Designing a minibinder against a Methylovulum DUF6156 family protein

The starting design is a 91-residue minibinder that lays two helices across the strands and adjoining loops of its target, a DUF6156 family protein from Methylovulum. All structures and binding outcomes here are computed, not measured in the laboratory.

Target sequence: MNDKPLMNDTTARYFLSYSSVKLPLKLVNEITEADLNYRNFYYRGYYDAAGQLLHCQKIVYNEEASEHHYRYDENGMLVWAQISEDDEVREIDL

Starting binder: SNPSKIPVKMSFSFPYGIDLEVEVDVGDDERAIVRKVIRVFNRNKKKIREILGKRGFSDEGINLASEKMFDFIFDKIKEELKKRNKELGIN

Co-folded model of the target and the binder:
Amino acid sequence: MNDKPLMNDTTARYFLSYSSVKLPLKLVNEITEADLNYRNFYYRGYYDAAGQLLHCQKIVYNEEASEHHYRYDENGMLVWAQISEDDEVREIDL
Amino acid sequence: SNPSKIPVKMSFSFPYGIDLEVEVDVGDDERAIVRKVIRVFNRNKKKIREILGKRGFSDEGINLASEKMFDFIFDKIKEELKKRNKELGIN
Repeated sequence: MNDKPLMNDTTARYFLSYSSVKLPLKLVNEITEADLNYRNFYYRGYYDAAGQLLHCQKIVYNEEASEHHYRYDENGMLVWAQISEDDEVREIDL
Repeated sequence: SNPSKIPVKMSFSFPYGIDLEVEVDVGDDERAIVRKVIRVFNRNKKKIREILGKRGFSDEGINLASEKMFDFIFDKIKEELKKRNKELGIN
């Protein structure tokens, strides 16, 4: 028996780009998972129920180019970010 | 010494003064090449954004241009390594 979590609780959303260099990234130009079959570049993002981006990955030729994780306060303000790039991890307190 | 660790440095000049340098090893497979080119773009993303932003590129335009530069660099590196491996007799 497979004791896997419910997959619909971890559904990723996929995007072509972002609209700002400020953190948290605002992912834009949403695409479907079916569109990934012929794309070498895209973003994969995961959101909470309030619509806040919890983490995302940039995918380049099937490799993870970067990964961001975010935490927010009760007012929806970003208070922490972790960025993984080039096998290095850095944290930012805001 | 390991012949697959022979470095190959390549320089690329793109419009608007975007100059990128990539170093790979002769024995790198495609995944290794991709990872090294990713590092180059990660290290230069602010520079690329500044140059193209001043030329009026949107965020989507900068992303598209970066993808096209990546594709070009990746293809050229693959061609160069194939040539170098043939010259070195690696079959």

The binder's first helix runs past target Glu63, Ala65, Glu85 and Asp86. Its second helix covers target Phe41, Val60 and Tyr61 and reaches the loop around Ser19. Substitutions always refer to the binder, and each variant is made from the current lead, the best design so far.

1. E67Y + F74Y changes second-helix residues that rest on target Phe41 and Tyr61, respectively. Judged against the starting design, the predicted hold is far looser. Both tyrosines keep those partners, so the contacts do not explain the loss.

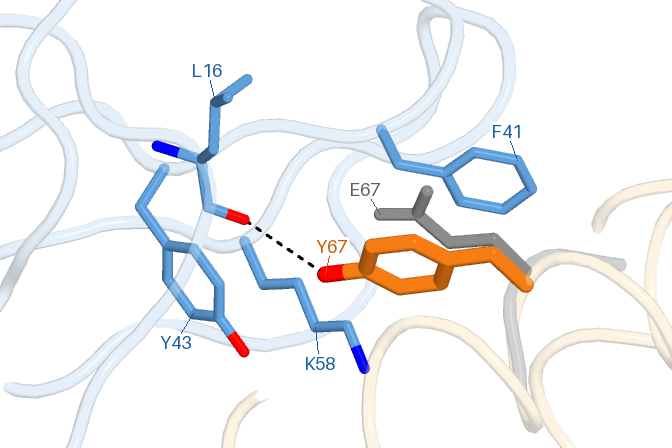
E67Y near target Phe41 and Tyr43, with the old side chain gray, the new one orange and target residues blue. Dashes in these pictures mark polar contacts in a single prediction; the text follows the consensus of the predictions, so the two can differ.

2. D59E + F70G lengthens an aspartate beside target Ser19 and removes a ring lying against target Phe41, Val60 and Tyr61. The mutant should bind much less avidly than the current lead. It cannot be placed reliably, plausibly because glycine leaves that hydrophobic patch uncovered and destabilizes the helix.

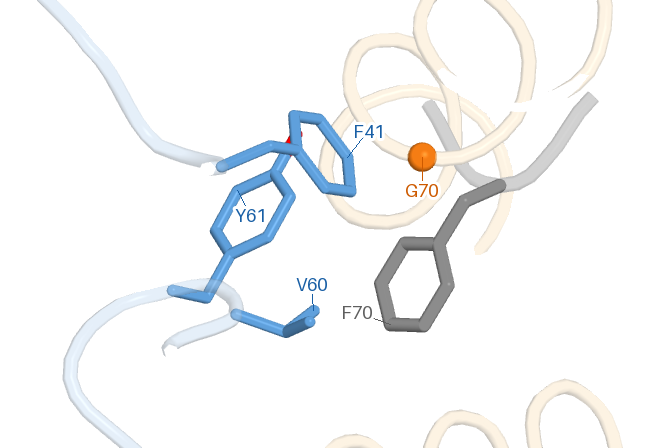
F70G, overlaid on the earlier pose, with target Phe41, Val60 and Tyr61.

3. I38S + E67Y alters the first-helix contact with target Val60 and Ala65, and the second-helix contact with Phe41. Computed binding comes out far weaker, with an uncertain orientation. Serine probably supplies too little nonpolar surface, although E67Y may also contribute.

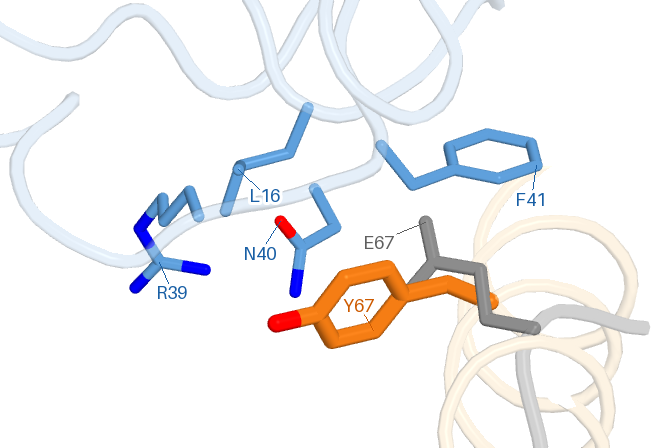
E67Y near target Leu16 and Phe41.

4. N42I + D59Y + E67S replaces an asparagine that hydrogen-bonds to target Asp86 and the Ala65 backbone, along with the residues touching target Ser19 and Phe41. Predicted affinity sinks far below the current lead's. No dependable arrangement emerges; one possible cost is that isoleucine's side chain cannot form those hydrogen bonds.

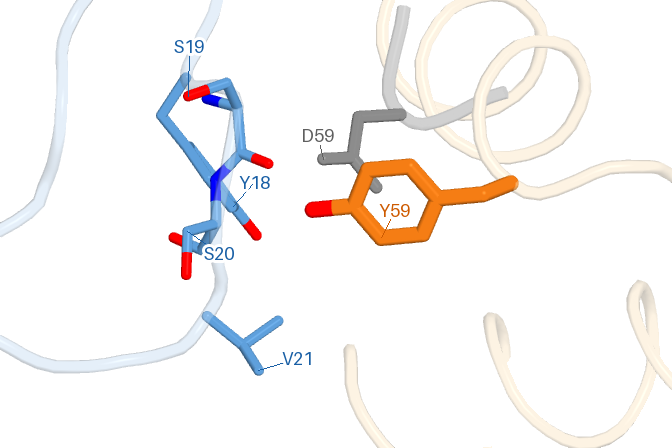
D59Y, overlaid on the earlier pose, with target Tyr18, Ser19 and Val21.

5. R31T + F70E changes an arginine salt-bridged to target Glu63 and the ring on the hydrophobic patch. Modelled binding gets much worse, and the binder's position is unresolved. A carboxylate probably suits this patch poorly, while threonine cannot preserve the salt bridge.

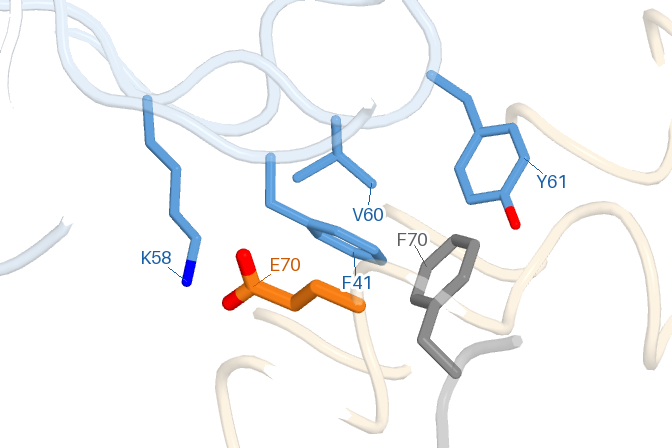
F70E, overlaid on the earlier pose, with target Phe41, Val60 and Tyr61.

6. R35I + E60K + N63L replaces another arginine paired with target Glu63, a glutamate hydrogen-bonded to target Asn29, and an asparagine grazing target Leu16, Ser17, Tyr43 and Lys58. The predicted hold is far looser, with no trustworthy placement. Losing the salt bridge or bringing leucine near polar groups could be responsible.

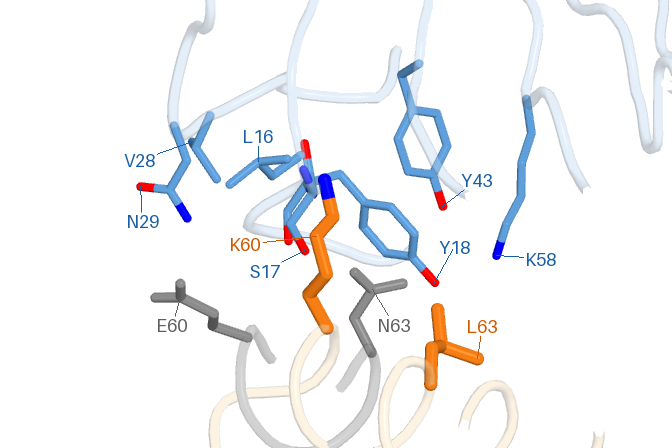
E60K and N63L, overlaid on the earlier pose, with target Asn29, Tyr43 and Lys58.

7. I6E + D59P changes a loop residue with no lasting target contact and the aspartate beside target Ser19. The mutant should bind more avidly, and becomes the current lead. Glu6 stays out of contact, Pro59 rests on Ser19, and binder Asn63 gains hydrogen bonds to target Tyr43 and Lys58. Proline may steady the start of the second helix, though its effect is not isolated.

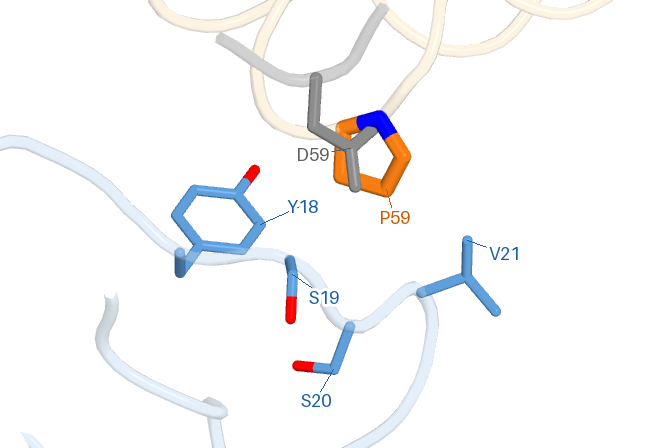
D59P near target Tyr18, Ser19 and Val21.

8. N42Q + F70M + F74Y alters the hydrogen-bonding asparagine and both rings touching target Tyr61. Computed binding comes out far weaker. The binder shifts: Gln42 only brushes target Ala65, Met70 skims the patch, and Tyr74 moves to target Phe41. Similar chemistry apparently does not guarantee a similar fit.

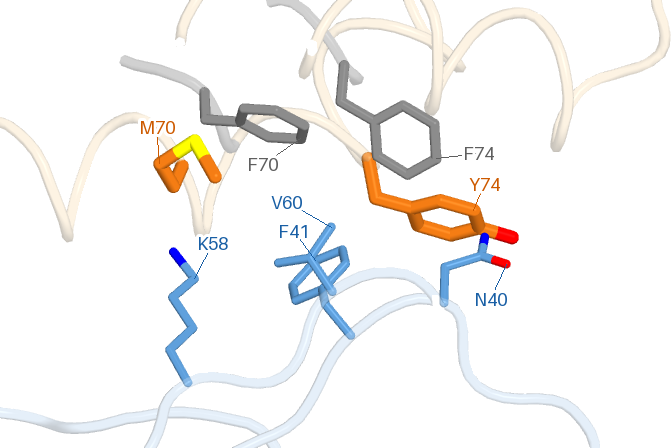
F70M and F74Y near target Phe41 and Val60, with the old binder overlaid on the new pose.

9. R31K + E60R + E67L changes the salt bridge to target Glu63, a glutamate now lying against target Tyr18 and Ser19, and the glutamate on Phe41. Affinity is expected to fall steeply. The complex is poorly defined, but removing two acids may make the second helix less compatible with the area around target Lys58.

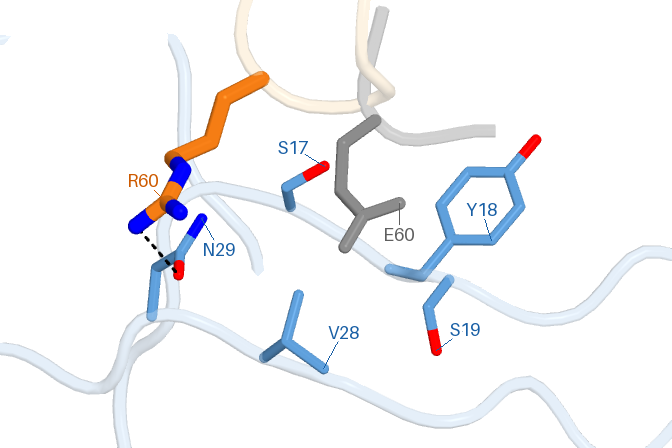
E60R near target Tyr18, Ser19 and Asn29.

10. V34I + K45E + N63E replaces a valine touching target Tyr61 and Glu63, a lysine paired with target Glu85, and the asparagine hydrogen-bonded to target Leu16, Ser17, Tyr43 and Lys58. Modelled binding gets better, making this the current lead. Ile34 touches Tyr61, Glu45 hydrogen-bonds to target Tyr18, and binder Glu63 forms a salt bridge with Lys58. Binder Arg49 and Pro59 also gain hydrogen bonds to the target's Tyr18 backbone and Ser17, respectively. Charge pairing and a better-held loop may both help.

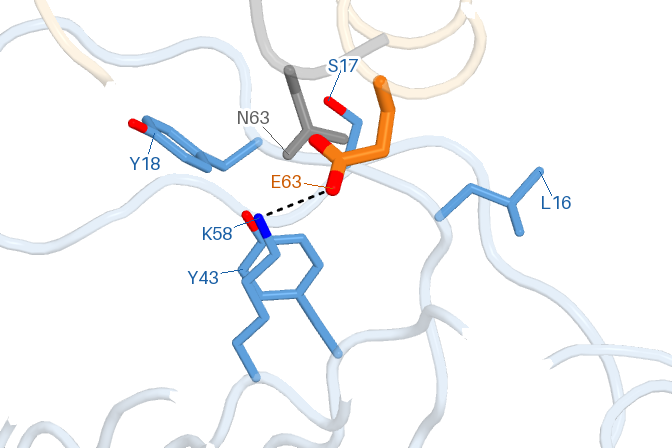
N63E near target Ser17, Tyr43 and Lys58.

11. I34L + F70W changes two residues contacting target Tyr61, the second also covering Phe41 and Val60. The predicted hold is far looser. Both keep their partners, and binder Arg35 no longer lies against target Glu63. The altered shapes may fit less well, but the contacts give no clear explanation.

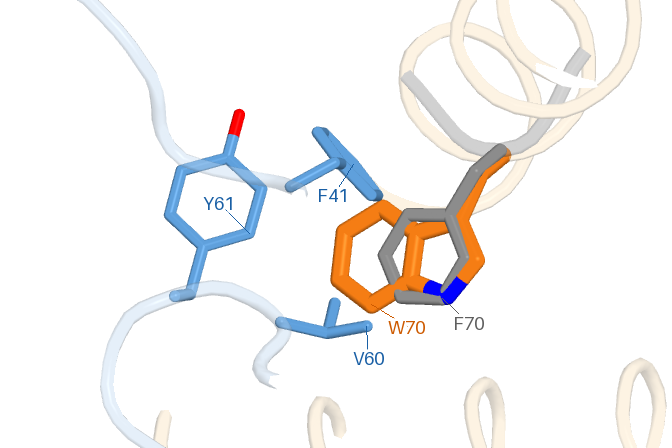
F70W near target Phe41, Val60 and Tyr61.

12. I38K + E45D replaces the isoleucine against target Val60, Glu63 and Ala65 and shortens the glutamate on target Tyr18. The mutant should bind much less avidly. Lys38 gains a salt bridge to target Glu63 and a hydrogen bond to the Glu64 backbone, while Asp45 retains only its hydrogen bond. Binder Arg49 approaches the like-charged target Lys58. Repulsion and the cost of burying lysine may outweigh the new bonds.

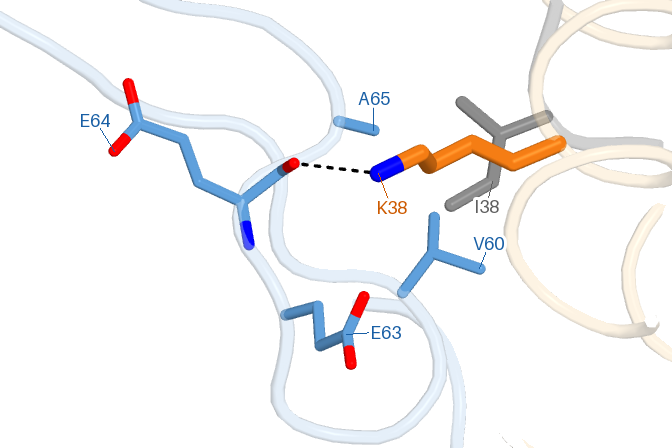
I38K near target Val60, Glu63, Glu64 and Ala65.

13. N42V + P59I + E67P alters the asparagine bonded to target Ala65 and Asp86, the proline at Ser17 and Ser19, and the glutamate on Phe41. Computed binding comes out far weaker. Val42 and Ile59 lack their predecessors' hydrogen bonds, and Pro67, though still touching Phe41, may distort the helix. New salt bridges from binder Arg39 and Arg43 to target Asp86 apparently cannot compensate.

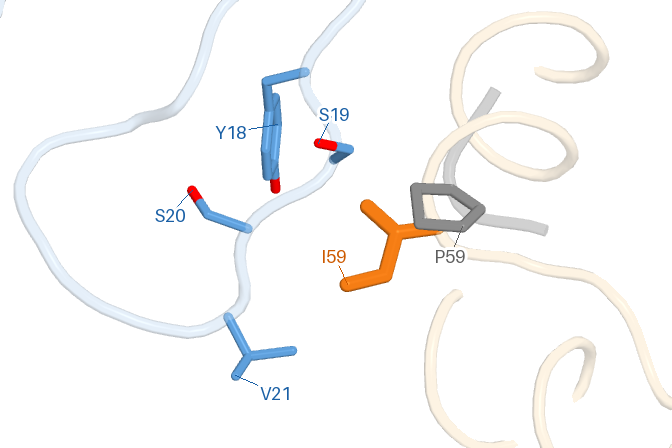
P59I near target Tyr18, Ser19 and Val21, with the old binder overlaid on the new pose.

14. R31K + I33L + R49H changes the arginine paired with target Glu63, a residue without steady target contact, and the arginine bonded to target Tyr18. Affinity probably stays level, and the lead is retained. Lys31 touches target Glu63 without a salt bridge, while His49 keeps a hydrogen bond and close contact with Tyr18. Neither arginine seems indispensable.

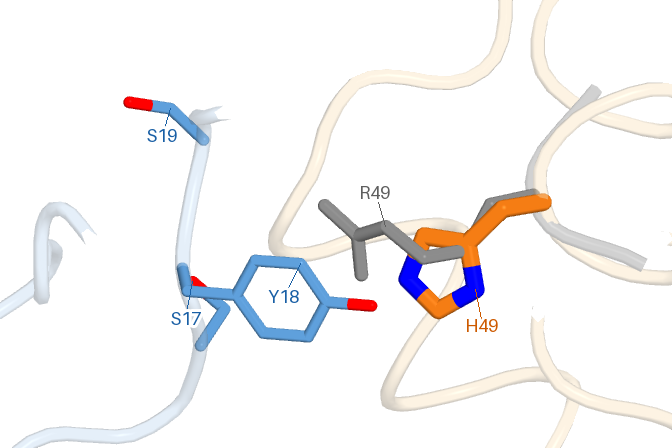
R49H near target Ser17, Tyr18 and Ser19.

15. P59L + E60H + D71N replaces the proline at the target's Ser17 loop, a glutamate now against target Leu16 and Asn29, and an aspartate hydrogen-bonded to target Tyr61. Modelled binding gets much worse, leaving no credible arrangement. Losing proline's rigidity or the two negative charges could account for this.

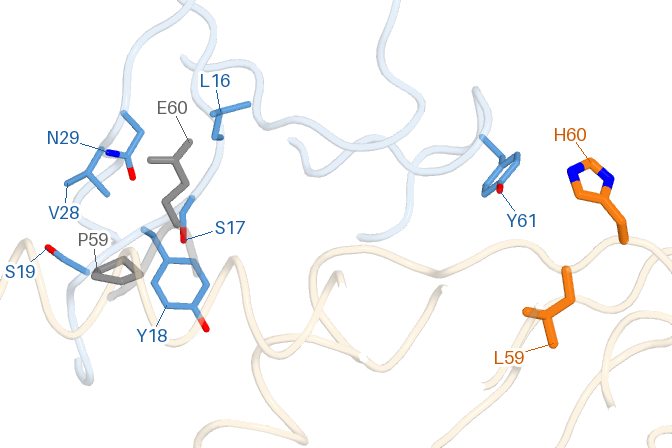
P59L and E60H, overlaid on the earlier pose, with target Leu16, Ser19 and Asn29.

16. D25L + E45K changes a loop residue with no regular target contact and the glutamate on target Tyr18. The predicted hold is neither appreciably firmer nor looser, so the lead stands. Leu25 remains out of contact, and Lys45 recovers its salt bridge with target Glu85. Position 45 seems to have two workable partners, suggesting that K45E was not essential to the earlier gain.

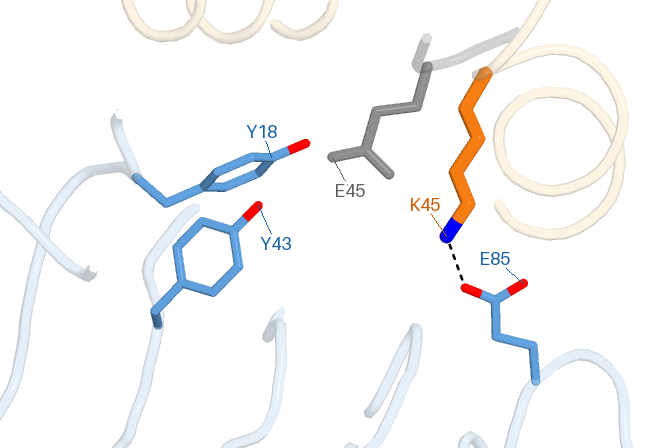
E45K near target Tyr18 and Glu85.

17. P59S + E60L replaces the neighbors that touch target Ser17 and Ser19, and Leu16 and Asn29, respectively. The mutant should bind much less avidly. Its placement is doubtful, perhaps because this end of the helix loses both rigidity and an acidic side chain.

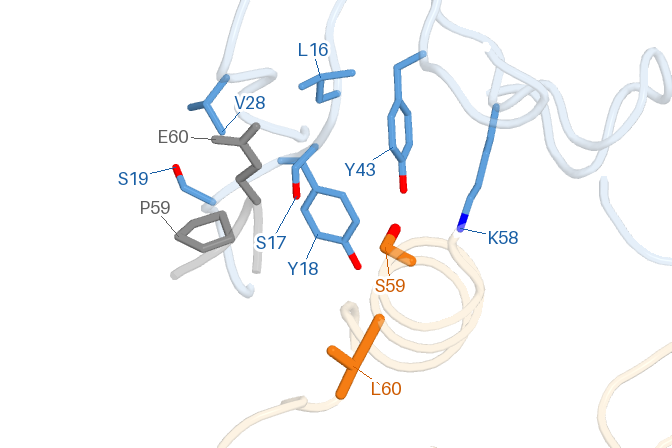
P59S and E60L, overlaid on the earlier pose, with target Leu16, Ser17 and Ser19.

18. R31V + E60Y + F70Y alters the salt bridge to target Glu63, the contact with Leu16 and Asn29, and the ring on the hydrophobic patch. Computed binding comes out far weaker, without a settled orientation. The patch may not accommodate an added hydroxyl, but either other substitution could matter.

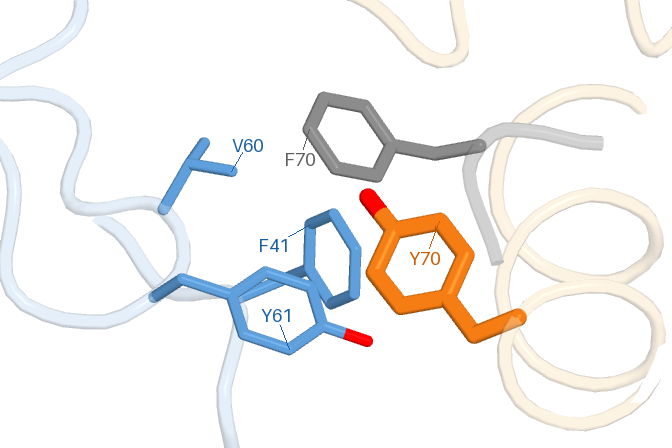
F70Y, overlaid on the earlier pose, with target Phe41, Val60 and Tyr61.

19. F70I + F74H replaces both phenylalanines that meet target Tyr61. Predicted affinity sinks far below the current lead's, and the docking is unreliable. Branched isoleucine and polar histidine probably cover this surface less well than two phenyl rings.

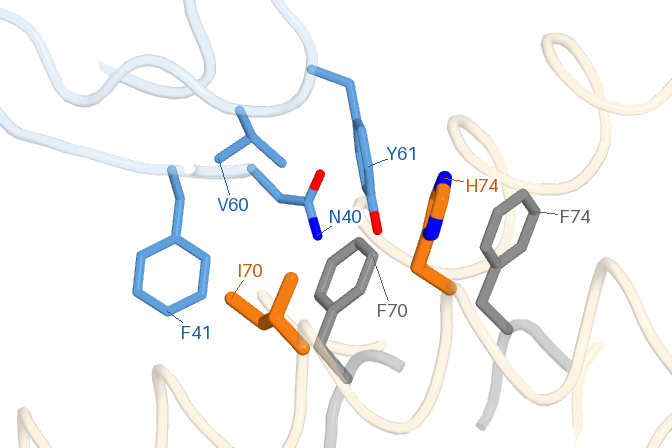
F70I and F74H near target Phe41, Val60 and Tyr61.

The best design is variant 10, carrying I6E + V34I + K45E + D59P + N63E. It has a confidently modelled interface and is predicted to bind far better than the starting design.

Final binder: SNPSKEPVKMSFSFPYGIDLEVEVDVGDDERAIIRKVIRVFNRNEKKIREILGKRGFSPEGIELASEKMFDFIFDKIKEELKKRNKELGIN

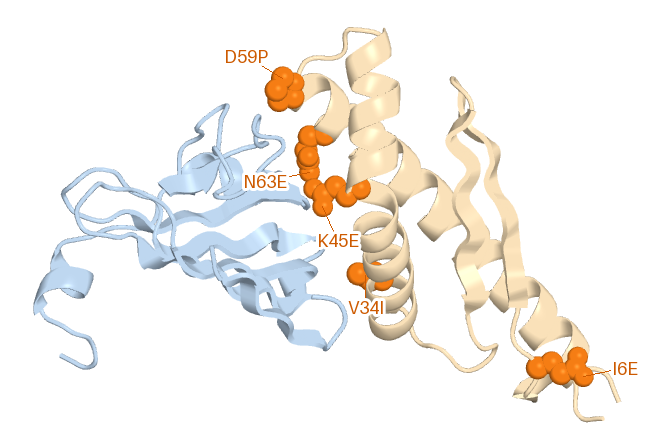
The final complex, with the target pale blue, the binder pale orange and side chains that differ from the start as orange spheres.

The predictions favor a closely fitted hydrophobic center: binder Phe70 and Phe74, supported by Ile34 and Ile38, covering target Phe41, Val60, Tyr61 and Ala65. Around it they favor binder Asn42 bonding to target Ala65 and Asp86, Arg35 pairing with target Glu63, and Pro59 beside the target's Ser17 loop. The second helix does best with acids at 60, 63, 67 and 71, the one at 63 meeting target Lys58. Binder positions 31, 45 and 49 allow some choice among polar side chains.

The predictions discourage reshaping the two phenylalanines, making position 38 polar, replacing Asn42, or removing the second helix's acids. Because every variant combines substitutions, these preferences are inferred from groups of changes and are not established for any single residue.